# Reshaping a nanobody against a PqqD family protein

The starting design is a nanobody of 119 residues, modelled against the helices and adjoining loops of its target, a PqqD family protein from *Nitrososphaera viennensis*. All structures and outcomes here are computed, and none has been confirmed by experiment.

Target sequence: MTSSDDTAVFVMNPKVVCRRENDQSFTVYNPSTDMITKISPLSKLVLDMLDGSNSVGDVHFAVSEMYGEFSAEGGRQVFLDFLQKLVDRGIIIEQREGGEKKQEEKKKEGKEEVVASQ

Starting nanobody: QVQLVESGGGLVQAGGSLRLSCAASGILLYIALMGWYRQAPGKERELVAGIIVKGGTTYYADSVKGRFTISRDNAKNTVYLQMNSLKPEDTAVYYCAAIRLGERRTRYWGQGTQVTVSS

Predicted starting complex, target first:
């Protein structure tokens, strides 16, 4: 993942199952790969922010004040490498590049933002 | 455009409890995270606890896990920090923070509230 990915948007893979193991760890299971990944509270925080409404740059900005490793020199690349590991394990998936919105063919005439957040 | 006002600090004996409040006002639409930081004299500011506005996921520094609880009242735009089993090393100025995402990413800080834990 490169510095040009700042506008990219990711979401948690809807097939992935995340379970809290204790206050300090979570487990993510990807049934498509049969892989189990243990993740930290930081990783869970990042996953919760990757909900389709925040770009990579947004999430990096948000967590940099919380975690010094992401705010130090080179910290953006450390953050991007972390995201790439999640991509490689199928835990997060990129939404369409280019910001295409043609997929929403219904409610075009309504003009009301459909905020069926989920 | 966003103002944060902390309250609830004070002097307390070791083992005691305090509850901090942070009232947020202004244009809050794009605030994605809120949290508490603290800074003791001669030390760097450190994160204590954070909460994601959407969904309510919380995070705690290891030094406060099990003793501090962050919560948010969406209706009042207020974030709380319940601090139990306080120790002298918890003595610091506590700052509320809010993180705005989107077009103009911004970090907002309150002016801080002093917490002093006597032994």
């Amino acid at each position: 993942m490169t510095s040009s990915d700042d506008t990219a948007v990711f979401v948690m893979n809807p097939k992935v199952v995340c379970r809290r193991e204790n206050d300090q760890s979570f487990t993510v299971y990807n049934p498509s790969t049969d892989m189990i990944t243990k993740i930290s509270p930081l990783s869970k925080l990042v996953l919760d922010m990757l909900d389709g409404s925040n770009s990579v740059g947004d999430v990096h900005f948000a967590v940099s004040e919380m975690y010094g490793e992401f705010s130090a020199e080179g910290g953006r690349q450390v953050f991007l490498d972390f995201l790439q590991k999640l991509v490689d394990r199928g835990i997060i998936i990129e939404q369409r590049e280019g910001g295409e919105k043609k997929q929403e063919e219904k409610k075009k005439e309504g003009k009301e933002e459909v905020v069926a957040s989920q | 455009q966003v103002q944060l006002v902390e309250s609830g600090g004070g002097l307390v004996q070791a083992g005691g409890s305090l509850r901090l409040s942070c009232a947020a006002s202004g244009i809050l639409l794009y605030i994605a995270l809120m949290g508490w930081y603290r800074q003791a004299p001669g030390k760097e500011r450190e994160l204590v606890a954070g909460i994601i506005v959407k969904g309510g996921t919380t995070y705690y520094a290891d030094s406060v896990k099990g003793r501090f609880t962050i919560s948010r009242d969406n209706a009042k735009n207020t974030v709380y920090l319940q601090m139990n089993s306080l120790k002298p090393e918890d003595t610091a100025v506590y700052y509320c923070a809010a993180i705005r995402l989107g077009e103009r990413r911004t970090r907002y800080w309150g002016q801080g509230t002093q917490v002093t834990v006597s032994s």

Numbering runs sequentially along each chain and follows no antibody scheme.

The binder's CDR2 lies along one helical stretch, with I52 against target L45 and M49, T57 hydrogen-bonded to D48, and K54 forming a salt bridge with nearby D51. CDR3 covers another, where binder I99 meets target F61 and A62, L101, G102 and R105 gather around D58, and R107 pairs with E65. Between them, L33 of CDR1 rests on target M49 and M66.

Each step is compared with the current lead, initially this design.

## T106Y/R107K

Should the CDR3 mutations T106Y/R107K go into affinity maturation? Yes; they are predicted to boost binding, and this variant becomes the current lead.

Lysine keeps the salt bridge to target E65, but hydrogen-bonds to the backbone of E65 instead of F61 and no longer leans on F61. Tyrosine only grazes F61, as threonine did. The shorter cation may suit E65 better, though neither mutation is tested alone.

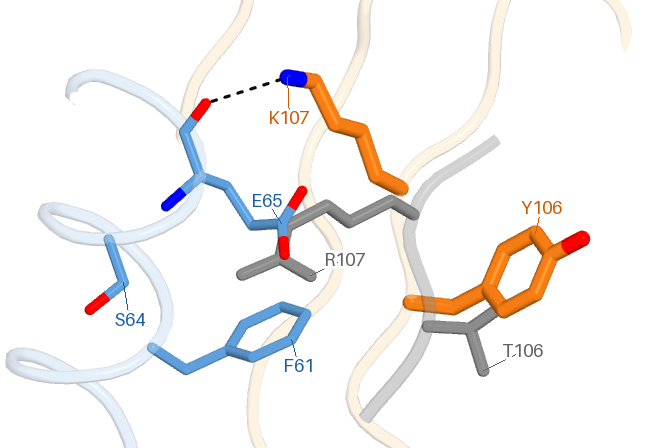
T106Y/R107K near target F61, S64 and E65, with old side chains gray, new ones orange and target residues blue. Only one of the repeated predictions is pictured each time, with dashes for its possible hydrogen bonds; the description keeps to bonds found in a majority of the models.

## L33Y/I99E/R100H/K107N

Does the binder attach better after L33Y/I99E/R100H/K107N? No, it is predicted to attach far less well.

No reliable pose emerges, so the new contacts are unknown. Plausibly, glutamate is ill suited to the nonpolar patch at target F61 and A62, and asparagine cannot replace lysine's salt bridge to E65.

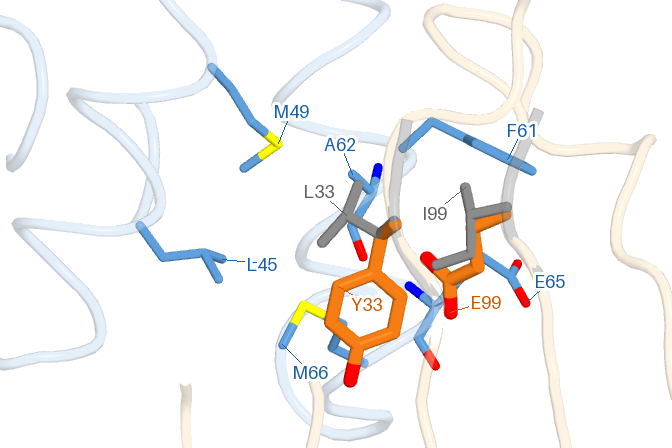
L33Y and I99E laid onto the earlier pose, near target M49, F61, A62 and M66.

## L33F/L101F

Might the L33F/L101F variant be expected to bind more poorly? Yes, poorer binding is expected.

In CDR1, F33 keeps target M66 but loses M49. In CDR3, F101 reaches beyond target D58 to M49, N54 and A62. Broader contact brings no net gain, perhaps because two rigid rings crowd the same region.

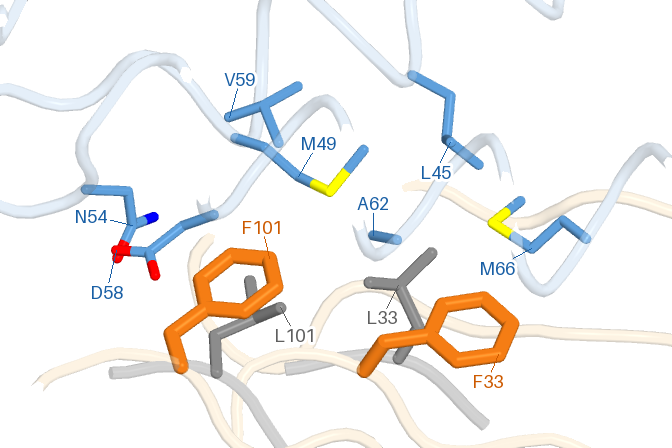
L33F/L101F among target M49, N54, D58, A62 and M66.

## L101K/G102F

After L101K/G102F, does the binder hold on more or less avidly? Less avidly, the prediction suggests.

K101 gains a salt bridge to target D58 and touches F61, but F102 loses glycine's backbone hydrogen bond to D58. The pose shifts, and binder Y37 loses its bond to target E65. Glycine may permit a loop shape that larger residues resist.

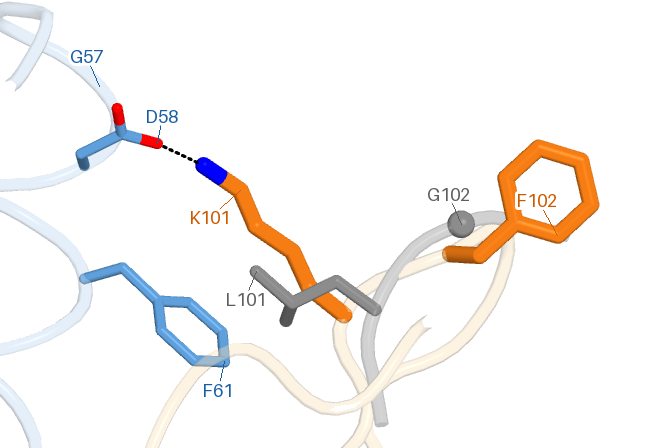
L101K/G102F near target G57, D58 and F61, with the old binder laid onto the new pose.

## L101I/R105S

Is L101I/R105S worth carrying forward? No; it is predicted to undermine binding severely.

Binder R105 forms a salt bridge with target D58, hydrogen-bonds to S55 and lies across G57 and F61. Serine offers only a hydrogen bond to D58, while I101 trades D58 for A62. Losing arginine's charge and reach is the likelier cause.

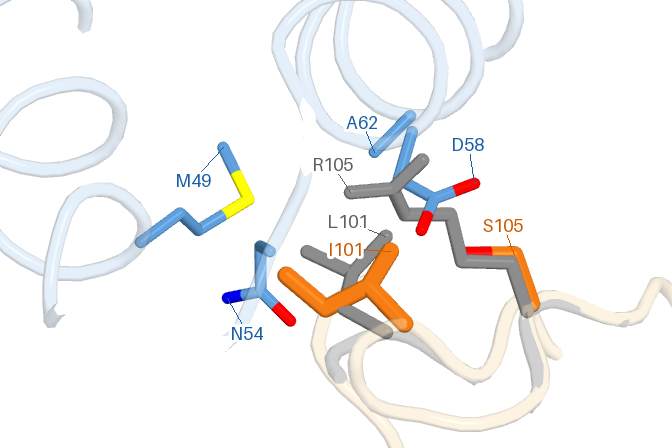
L101I/R105S near target N54, D58 and A62, with the old binder laid onto the new pose.

## L101R/R105Q

Would you say the binder attaches better after L101R/R105Q? No, the modelled attachment is weaker.

R101 takes over the salt bridge to target D58, while Q105 retains only F61. The pose shifts, breaking the pairing of binder K54 with target D51 and of binder Y37 with target E65. An arginine nearby apparently cannot stand in for R105.

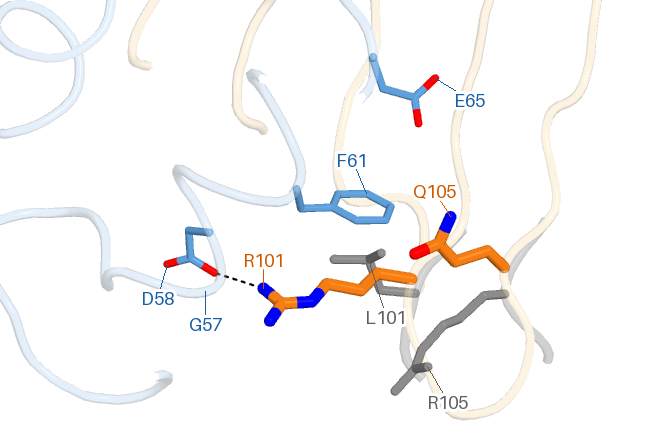
L101R/R105Q near target D58, F61 and E65, with the old binder laid onto the new pose.

## L33V/T58M

Might L33V/T58M weaken binding? No; predicted binding is similar, and the current lead stays.

The smaller V33 keeps target M66 and gives up M49, while binder position 58 in CDR2 has no lasting contact either way. This suggests that position 33 can do without touching M49.

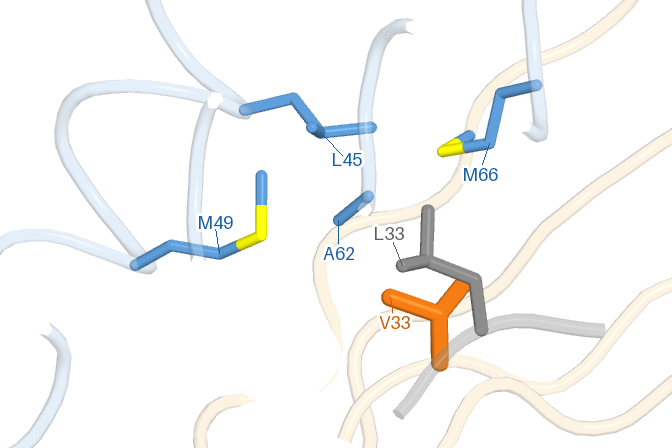
L33V beside target L45, M49, A62 and M66.

## L29E/G55A

With L29E/G55A, is binding more or less avid? More avid, by prediction, and this variant becomes the current lead.

Alanine's methyl group lets CDR2 position 55 rest against target D48, and framework L47 gains target Y67. Position 29 in CDR1 stays clear of the target. The snugger fit at D48 is a plausible explanation, though E29 could contribute indirectly.

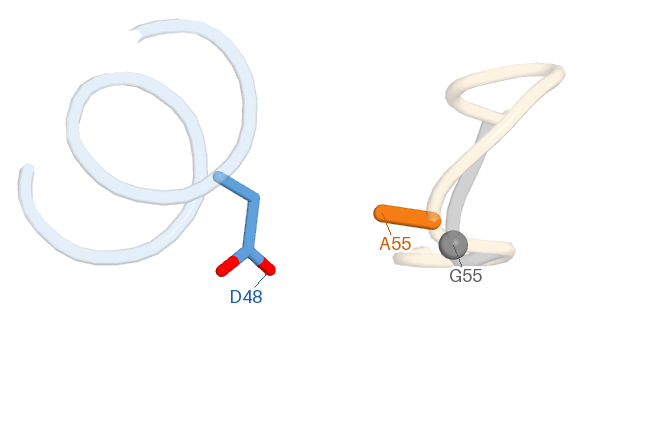
G55A beside target D48, with the old binder laid onto the new pose.

## G102Y/R104V

Should G102Y/R104V join the maturing design? No; the pair is predicted to reduce binding.

Like phenylalanine earlier, Y102 loses the backbone hydrogen bond to target D58 and finds no stable replacement. Binder position 104 makes no persistent contact before or after, so suspicion falls mainly on the lost glycine.

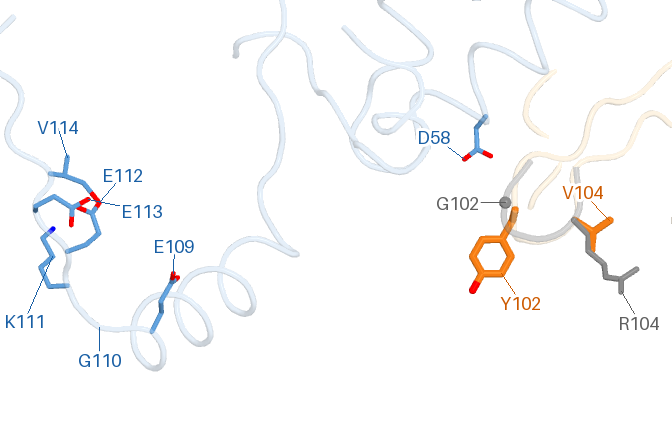
G102Y/R104V with target D58 and the stretch from E109 to V114.

## A97L/Y106D

Does A97L/Y106D help the binder attach? No, it is expected to attach less well.

At the base of CDR3, L97 reaches target E65, where alanine only brushed M66. D106 still just skims target F61. Elsewhere, binder G102 loses its bond to target D58 and binder L47 loses target Y67, so added bulk or negative charge may unsettle the fit.

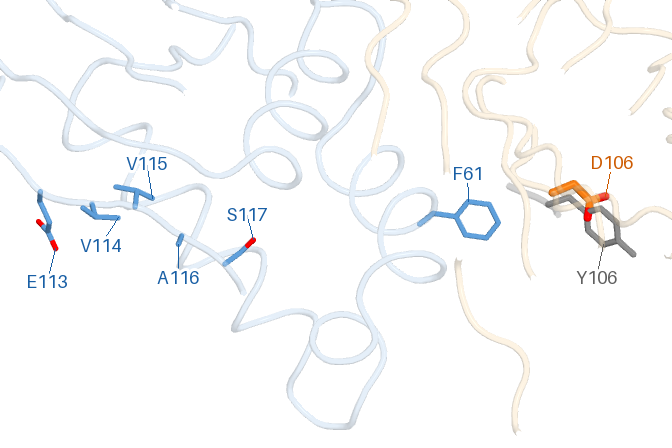
Y106D with target F61 and the stretch from E113 to S117.

## G102D/R105K

Would you expect poorer binding from G102D/R105K? Yes, far poorer binding is predicted.

K105 preserves the salt bridge to target D58 and contact with F61, but loses S55 and G57. D102 gives up the backbone hydrogen bond and puts an acid near acidic D58. Charge repulsion and the loss of arginine's broad hydrogen-bonding tip may both contribute.

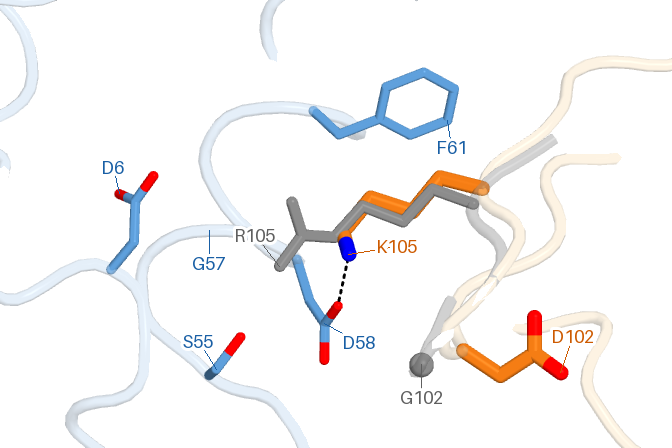
G102D/R105K near target S55, G57, D58 and F61.

## T58N/Y106R

After T58N/Y106R, does the binder cling more or less avidly? Less avidly, according to the prediction.

Binder position 58 remains uninvolved, and R106 hardly meets target F61. Binder T57 loses target L45, but that also happens harmlessly with L33V/T58M. The contacts do not explain this decline.

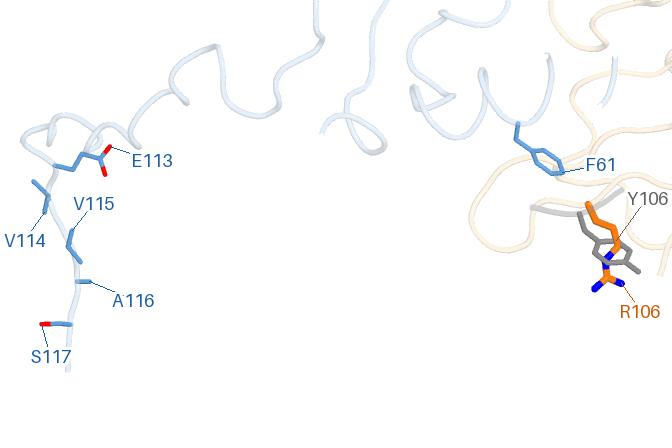
Y106R with target F61 and the stretch from E113 to S117.

## E103A/K107R

Does E103A/K107R belong in the next round? No; it is predicted to weaken binding.

Position 103 stays off the target. R107 moves its hydrogen bond from the backbone of target E65 back to that of F61, the pose shifts, and binder L47 loses target Y67. Alongside the first step, this hints at a preference for lysine, though both comparisons include another mutation.

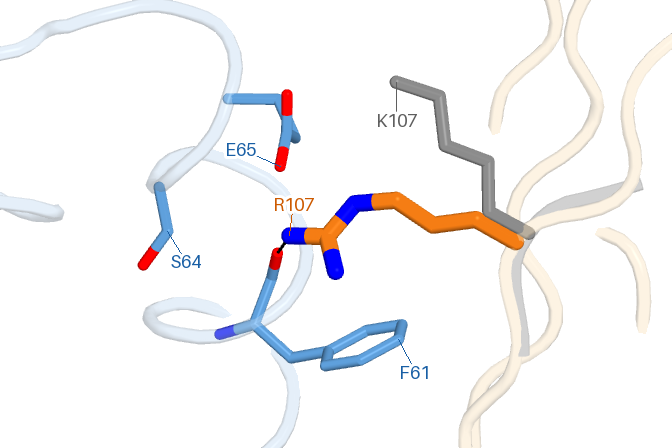
K107R beside target F61, S64 and E65.

## I52P/E103K

Can you say whether the binder attaches better after I52P/E103K? It is predicted to attach about as before, so the current lead stays.

Proline gives up isoleucine's contacts with target L45, D48 and M49, while K103 remains uninvolved. New hydrogen bonds, from binder K54 to target S53 and from the backbone of binder T57 to target D48, may offset the lost packing.

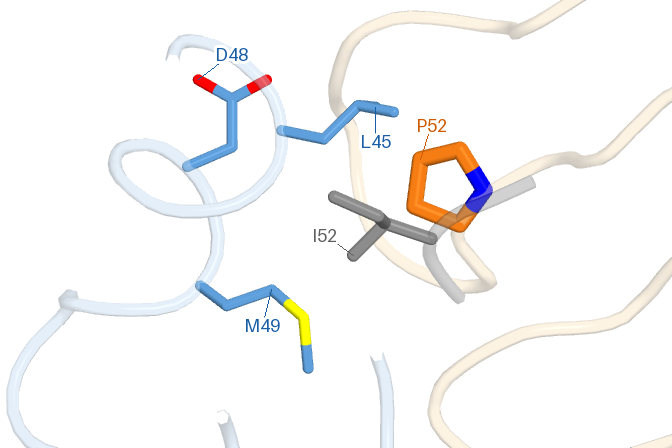
I52P beside target L45, D48 and M49.

## R100G/E103I

Might the R100G/E103I variant bind more poorly? Yes, poorer binding is expected.

Position 100 is at most in fleeting contact with target F61, and position 103 has no regular partner, before or after. The contacts offer no explanation, though a new glycine could loosen CDR3.

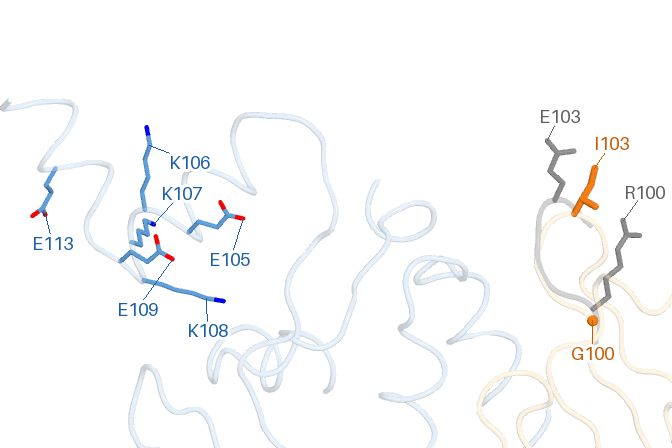
R100G/E103I with target residues E105 to E109 and E113.

## G35E/I51W/I99F/Y106I

Does G35E/I51W/I99F/Y106I make binding more or less avid? Far less avid, the prediction indicates.

F99 keeps target A62 and gains E65, but loses F61 and M66. Binder E35, W51 and I106 contribute little or no contact. The pose shifts, costing binder Y37, L47 and A55 their links to target E65, Y67 and D48. Larger side chains may be distorting the binding surface.

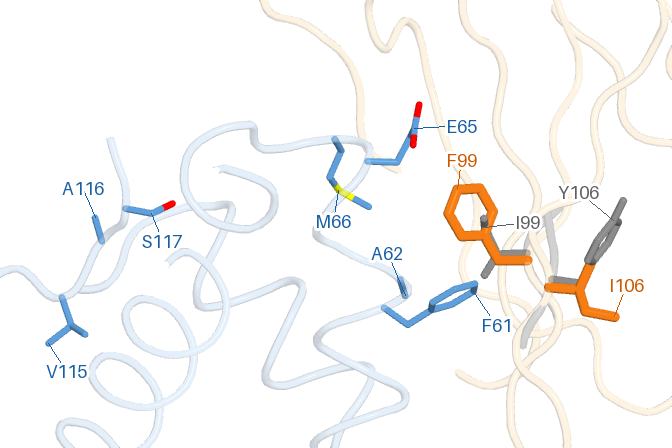
I99F and Y106I near target F61, A62, E65 and M66.

## L33F/R105M

Should L33F/R105M be taken into affinity maturation? No; a large loss of binding is predicted.

The variant has no trustworthy pose, so any reason is tentative. Methionine is long but uncharged, and cannot reproduce arginine's salt bridge to target D58. F33, part of an earlier setback, may also crowd the target's methionines.

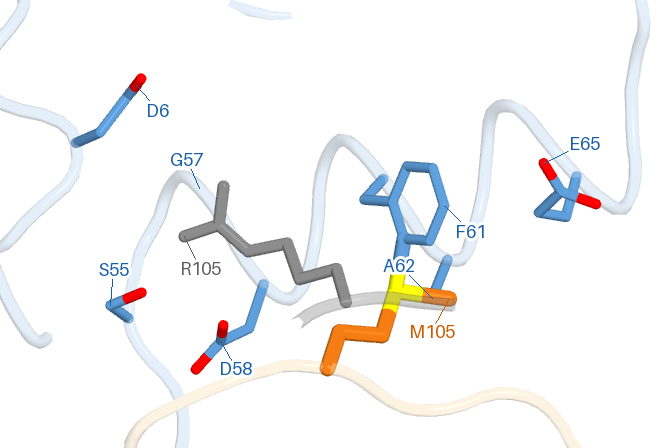
R105M with target S55, G57, D58 and F61.

## A55R/Y59E/L101T/Y106P

Does the binder attach better with A55R/Y59E/L101T/Y106P? No, the computed attachment is much worse.

Again the pose is uncertain. Three mutations replace residues that rest on the target: A55 on D48, Y59 on L45 and Y67, and L101 on D58 and A62. The fourth constrains the CDR3 backbone with proline. Any of them could be responsible.

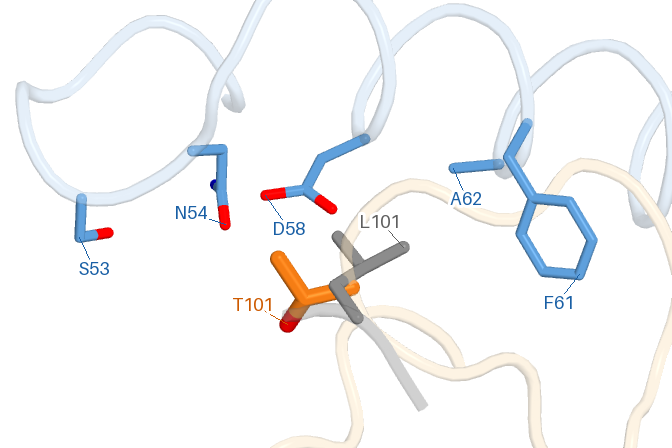
L101T laid onto the earlier pose, near target N54, D58, F61 and A62.

## A32G/L33V/I52L/Y59V

Might A32G/L33V/I52L/Y59V be expected to bind more poorly? No; it is predicted to bind better and becomes the current lead.

In CDR2, L52 keeps target L45, D48 and M49, while V59 keeps L45 and exchanges Y67 for P41. In CDR1, V33 retains only target M66, and G32, like alanine, makes no lasting contact. Compact aliphatic side chains may fit this largely nonpolar surface more comfortably, but the credit cannot be divided among the four.

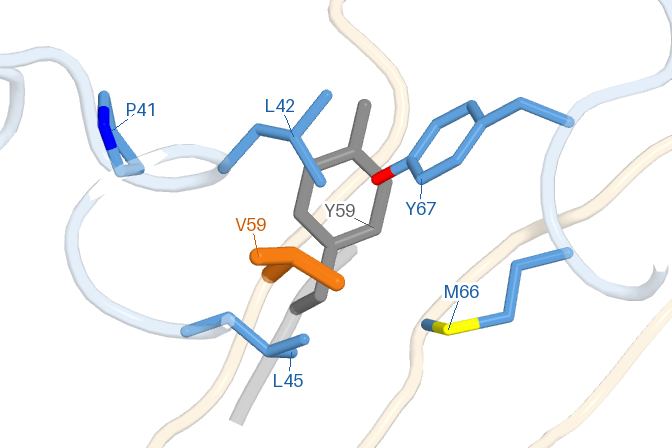
Y59V among target P41, L42, L45, M66 and Y67.

## The resulting design

The best design overall combines T106Y/R107K, L29E/G55A and A32G/L33V/I52L/Y59V. It is predicted to bind far better than the start, with a confidently modelled interface.

Final nanobody: QVQLVESGGGLVQAGGSLRLSCAASGILEYIGVMGWYRQAPGKERELVAGILVKAGTTVYADSVKGRFTISRDNAKNTVYLQMNSLKPEDTAVYYCAAIRLGERRYKYWGQGTQVTVSS

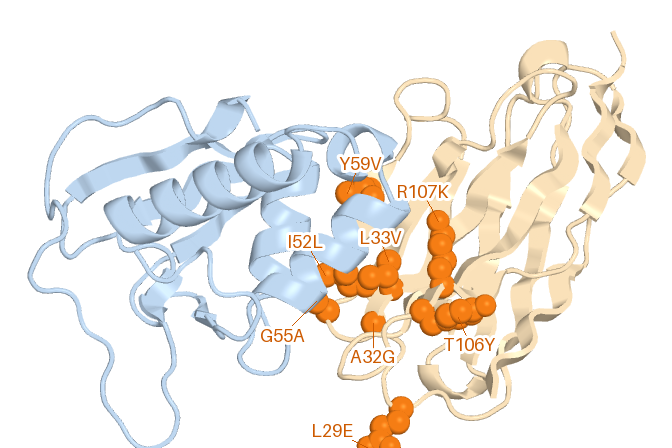
The final complex, with the target pale blue, the binder pale orange and side chains that differ from the start as orange spheres.

## What this target wants

The predictions favor arginine at binder position 105, spanning target S55, G57, D58 and F61, with glycine at 102 offering its backbone to D58 and leucine at 101 beside it. Every variant replacing one of these fares worse, though always with other mutations present. At target E65, they favor binder K107, with framework Y37 bonding to the backbone.

Over the nonpolar surface, the favored design uses modest aliphatic residues: binder V33 and L47 on target M66, L52 on L45 and M49, V59 on P41 and L45, and I99 on F61 and A62. Along the acidic edge, binder A55 and T57 meet target D48, and binder K54 pairs with target D51. Y106 is worth keeping, although its slight contact does not show why.

The predictions argue against aromatic rings at binder positions 33, 99, 101 and 102, acids at 99 or 102, and moving the positive charge from 105 to 101. With this target, extra contacts seem to matter less than a close fit that preserves the bonds to its D58 and E65.